# Antibody Contacts on a PemK/MazF Family Toxin

The surface covered by this antibody Fv combines strands, a helical segment and an adjoining loop, with charged side chains lying beside hydrophobic ones. It belongs to a type II toxin-antitoxin system PemK/MazF family toxin from Planctomycetota.

Target sequence: MPSTTTCKTGDVVLVRFPFTDLTTHKRRPVLVVSPNEFSARHGDIVIVPLTSRAQGREFQLDKWREAGLINPTWLKALIATVAESLVEKRLGSLHPKDEGKVASVLGTLIEAKFIG

Starting Fv: VH: QVQLVESGGGSVQPGRSLRLSCEASGFTESFGVMHWVRQPPGKGLEWVSSINTFTGITAYADSVKGRFTISRDNARNSLYLQMNSLRLEDTAFYYCAKLAIGSSPDDEHRDYWGQGTLVTVSS VL: QSVLTQPPSASGTPGQRVTISCSGSSSDSDDYMVYWYQQLPGTAPKLLIYRNSNRPSGVPDRFSGSRSGTSASLAISGLRSEDEADYYCAAADQYDTYEAVFGTGTKVTVL

All structures and effects of sequence changes described here are computed, not measured. Binder residues carry H: or L: for the heavy or light chain, target residues have no prefix, and numbering is sequential along each chain. Each mutant is compared with the parent sequence, the best design up to that point.

## Mutant 1

H:T53M + H:G56D + H:G102Q has far lower predicted affinity. In the parent sequence, neither CDR-H2 position holds a steady contact, and H:G102 in CDR-H3 only grazes I70. The mutant cannot be placed reliably, so the contacts leave the loss unexplained.

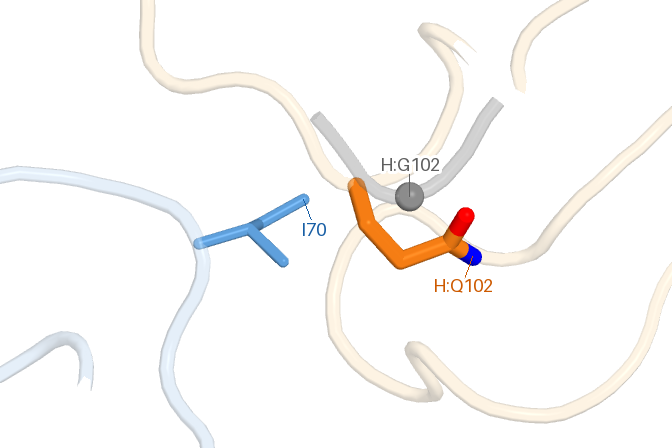
H:G102Q beside I70, with the old side chain gray, the new one orange and the target blue. Here and below, any dashes link polar atoms that lie close in one sampled model; the discussion ignores those that don't recur across predictions.

## Mutant 2

H:F54Q + L:Y95L + L:T97V is predicted to destabilize the complex severely. All three original residues pack against the target: H:F54 in CDR-H2 against R65 and E66, and in CDR-L3, L:Y95 against L14 and P29 and L:T97 against I70. No dependable pose emerges, but losing two aromatic rings is a plausible cause.

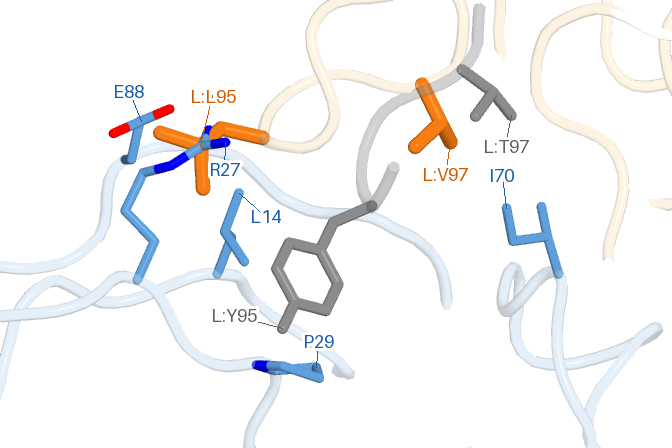
L:Y95L + L:T97V, superimposed on the earlier pose near L14, P29 and I70.

## Mutant 3

H:P105L + L:D96Y is predicted to be harmless but no better, and is not retained. In CDR-H3, leucine turns glancing contacts into a backbone hydrogen bond with I70 and packing against N71. In CDR-L3, tyrosine gives up the salt bridge to K89 while resting against K89 and L91. Gains and losses may cancel.

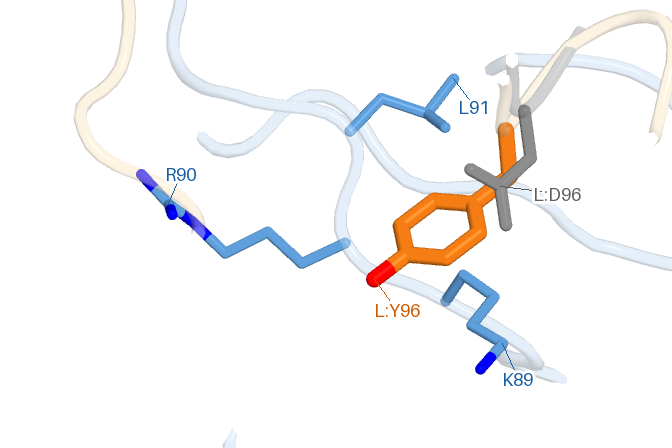
L:D96Y with K89, R90 and L91.

## Mutant 4

H:S104K + L:Q94Y comes out far behind in the prediction. H:S104 in CDR-H3 lies against W64 and hydrogen-bonds to R65, whereas L:Q94 in CDR-L3 hardly reaches I70. A long, positive lysine could fit poorly beside R65, though the mutant's placement is too uncertain to confirm this.

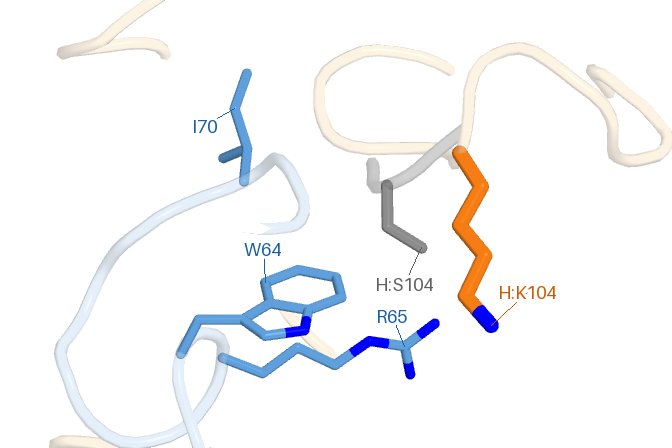
H:S104K, superimposed on the earlier pose near W64, R65 and I70.

## Mutant 5

H:G102Q + L:Q94K is expected to enhance affinity and becomes the parent sequence. The pose shifts, and where glycine only brushed I70, H:Q102 hydrogen-bonds to the backbone of R65 and L69. L:K94 makes only marginal contact with R27 and I70. The glutamine amide suits exposed backbone, but its contribution is not isolated, and the same swap does not rescue mutant 1.

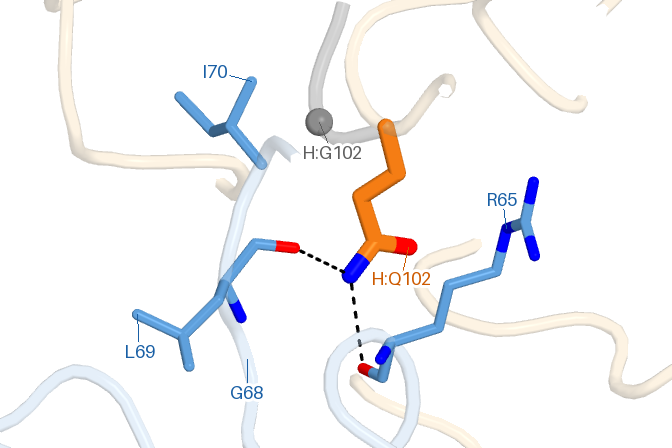
H:G102Q near R65, G68, L69 and I70, with the old binder superimposed on the new pose.

## Mutant 6

Predicted affinity is lower for H:G32Y + H:G56D + L:D96N. The new CDR-H1 tyrosine packs against R65 and H:I57 gains contact with L91, while H:D56, like the glycine before it, has no stable partner. L:N96 still lies against K89 but cannot form the salt bridge, a loss that may outweigh the added packing here.

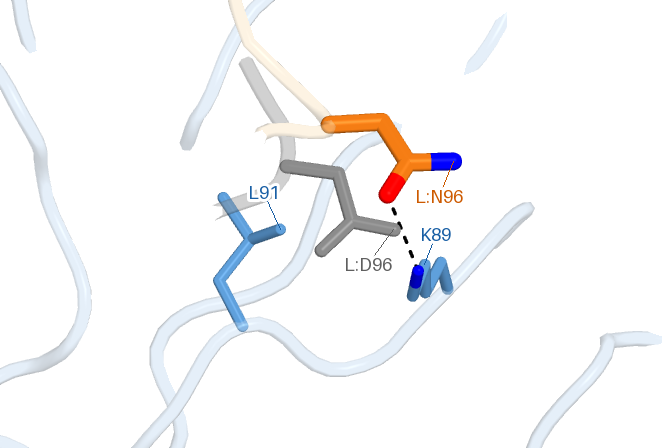
L:D96N beside K89 and L91.

## Mutant 7

H:S103F + H:D107G, both in CDR-H3, leaves predicted affinity about level and is not kept. Phenylalanine preserves serine's backbone hydrogen bond with I70, adds one to R65, and packs along I70, N71 and P72. Glycine removes the salt bridge to R65, perhaps offsetting those gains.

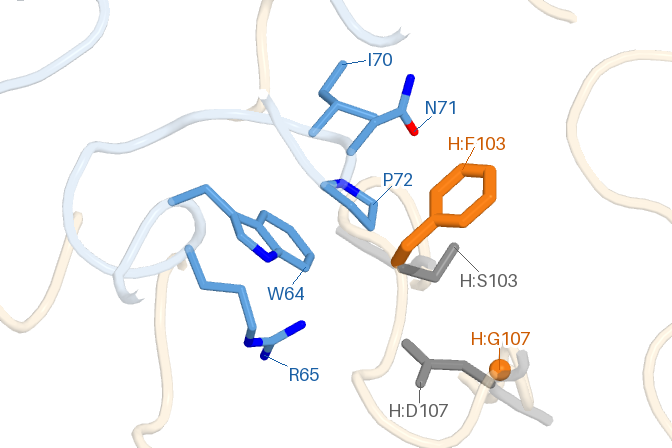
H:S103F + H:D107G with R65, I70, N71 and P72.

## Mutant 8

H:S30A + L:Y95D is predicted to be very harmful. In the parent sequence, H:S30 in CDR-H1 touches E66, while L:Y95 covers L14, R27 and P29 and hydrogen-bonds to the R27 backbone. The mutant has no trustworthy pose, but a short, charged aspartate seems ill suited to that largely hydrophobic patch.

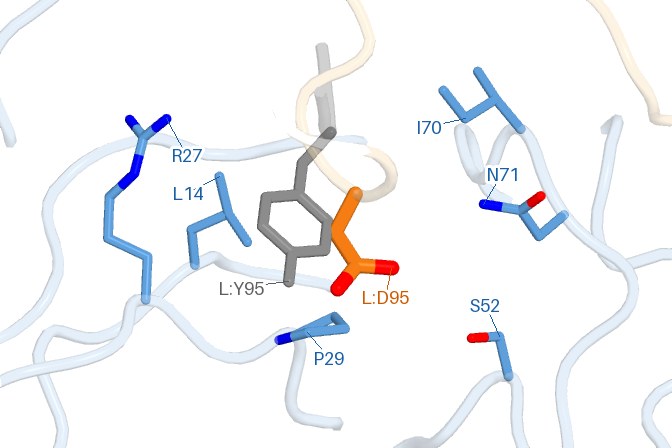
L:Y95D near L14, R27 and P29.

## Mutant 9

H:D107N + L:D93E roughly ties in the prediction, so the parent sequence stands. Glutamate in CDR-L3 maintains aspartate's salt bridge with R27. H:N107 loses the bridge to R65, as new contacts appear between H:T55 and G92 and between the H:S103 backbone and R65. Taken with mutant 7, this suggests that the H:D107 bridge is replaceable.

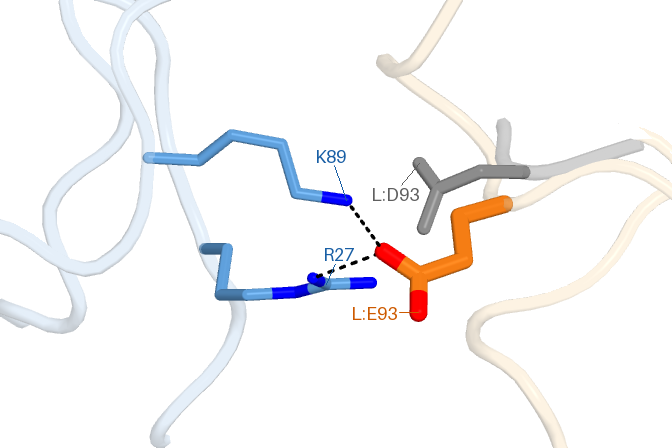
L:D93E with R27 and K89.

## Mutant 10

H:T55G + H:S103Y is expected to reduce affinity sharply. H:T55 in CDR-H2 only skims E66 and S93, while H:S103 pairs backbone to backbone with I70. Glycine might loosen its loop, or tyrosine might crowd the pairing, although mutant 7 accommodates a similar ring. Without a reliable pose, the cause stays open.

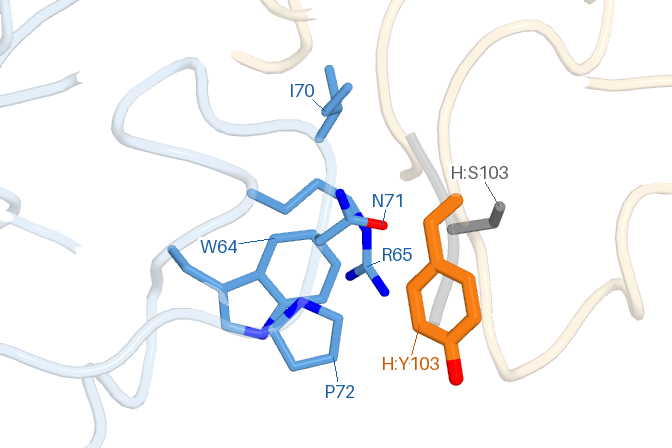
H:S103Y near W64, R65, I70, N71 and P72.

## Mutant 11

With H:I101N + L:D93V, predicted affinity is much lower. H:I101 in CDR-H3 packs against I70, which the polar asparagine scarcely reaches. Valine still touches R27 but has no charge for a salt bridge. Either the hydrophobic or the electrostatic loss could be responsible.

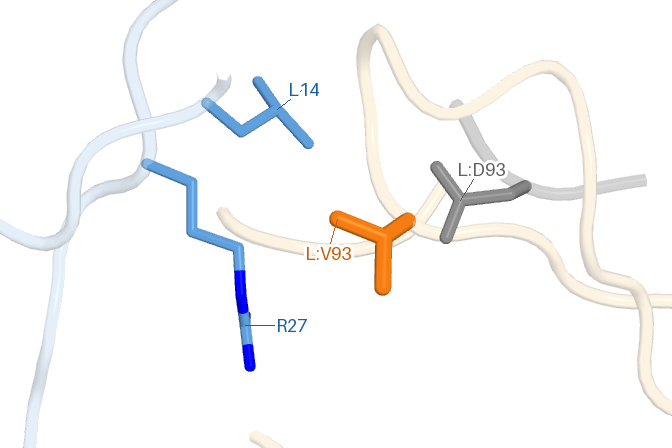
L:D93V beside L14 and R27.

## Mutant 12

H:I57H + H:Q102W + L:D96K falls far behind in the prediction, with no credible pose. The swaps replace a CDR-H2 isoleucine lying against R90 and G92, the glutamine that bonds to the target backbone, and the aspartate paired with K89. Tryptophan's bulk and repulsion between the two lysines are both plausible contributors.

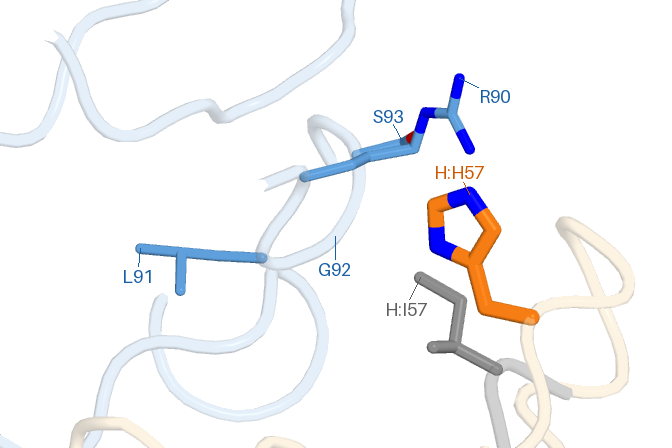
H:I57H with R90, L91, G92 and S93.

## Mutant 13

H:F54Y + L:M33I + L:T97P is predicted to stabilize the complex, and all three swaps are carried forward. Tyrosine keeps the ring's contacts with E66 and H95 and extends to P96. Proline retains I70, adds G68 and may stiffen CDR-L3. Neither L:M33 nor L:I33, in CDR-L1, steadily engages the target. Broader packing may explain the gain, though no single swap can be credited.

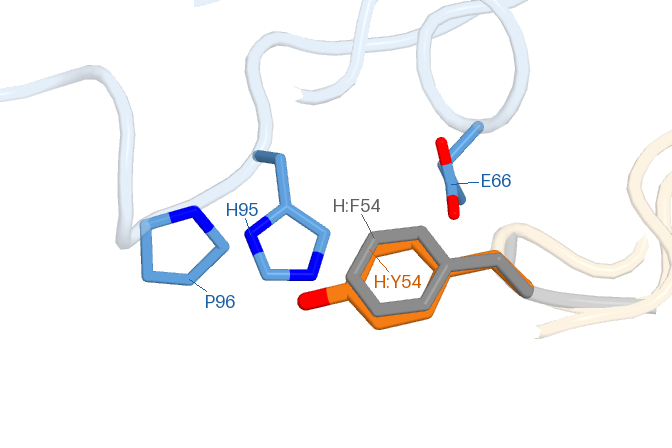
H:F54Y beside E66, H95 and P96.

## Mutant 14

H:N52D + H:S103L is expected to reduce affinity greatly. H:N52 in CDR-H2 hydrogen-bonds to the E66 backbone; aspartate lacks the amide donor and would bring negative charge near that glutamate. Leucine might also disturb the backbone pairing with I70. Both readings are tentative because the mutant's position is unresolved.

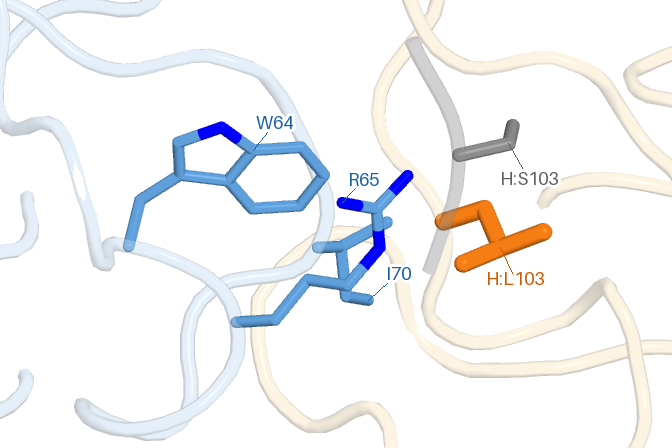
H:S103L, superimposed on the earlier pose near W64, R65 and I70.

## Mutant 15

H:T53M + H:E108N comes out ahead in the prediction and becomes the parent sequence. Neither position, in CDR-H2 and CDR-H3 respectively, holds a steady target contact before or after. Elsewhere, H:I57 loses contact with G92, H:I101 with I70, and L:R51 with N71. The contacts do not explain the improvement.

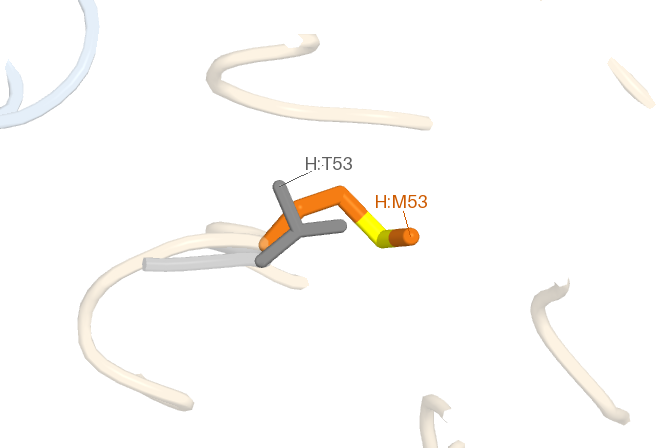
H:T53M, with no target residue close enough to draw.

## Mutant 16

H:E29W + H:S103F is predicted to destabilize the complex markedly. Neither H:E29 nor its replacement, in CDR-H1, finds a lasting partner. Phenylalanine now loses the backbone bond with I70, while H:Q102 stops packing against R65 and H:S104 against W64 and P72. A salt bridge gained between L:E99 and K89 apparently cannot compensate. The contrast with mutant 7 suggests that tolerance of this ring depends on the surrounding sequence.

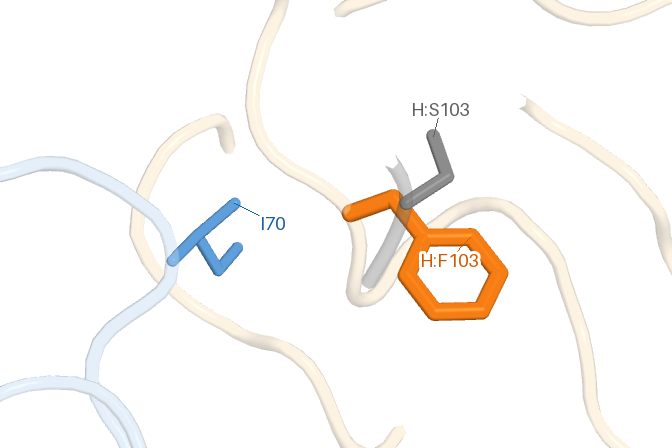
H:S103F beside I70, with the old binder superimposed on the new pose.

## The resulting design and the target's preferences

The best design is mutant 15, whose predicted affinity is far higher than that of the starting Fv. It carries H:T53M + H:F54Y + H:G102Q + H:E108N + L:M33I + L:Q94K + L:T97P.

Final Fv: VH: QVQLVESGGGSVQPGRSLRLSCEASGFTESFGVMHWVRQPPGKGLEWVSSINMYTGITAYADSVKGRFTISRDNARNSLYLQMNSLRLEDTAFYYCAKLAIQSSPDDNHRDYWGQGTLVTVSS VL: QSVLTQPPSASGTPGQRVTISCSGSSSDSDDYIVYWYQQLPGTAPKLLIYRNSNRPSGVPDRFSGSRSGTSASLAISGLRSEDEADYYCAAADKYDPYEAVFGTGTKVTVL

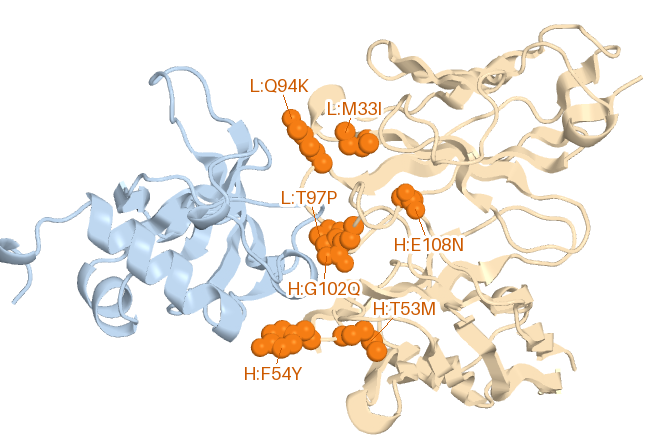
The final complex, with the target pale blue, the binder pale orange and side chains that differ from the start as orange spheres.

Along the target's helix and loop from W64 to P72, the predictions favor hydrogen bonds to the backbone, made by amides at H:N52 and H:Q102 and by the main chain of H:S103. They also favor compact residues at H:S104 and L:P97, and aromatic rings at H:Y54, over E66 and H95, and L:Y95, over L14, R27 and P29.

On the strands, the favored designs meet positive charge with acids. R27 pairs with L:D31 and with either L:D93 or L:E93. K89 pairs with L:D96, although a tyrosine that packs there is tolerated in one mutant. The H:D107 bridge to R65 appears less essential.

The predictions argue against removing the two aromatic rings, placing lysine opposite R65 or K89, or putting an acid beside E66, and bulky replacements for H:S103 are risky. Because every mutant combines swaps, these preferences for individual positions remain inferences.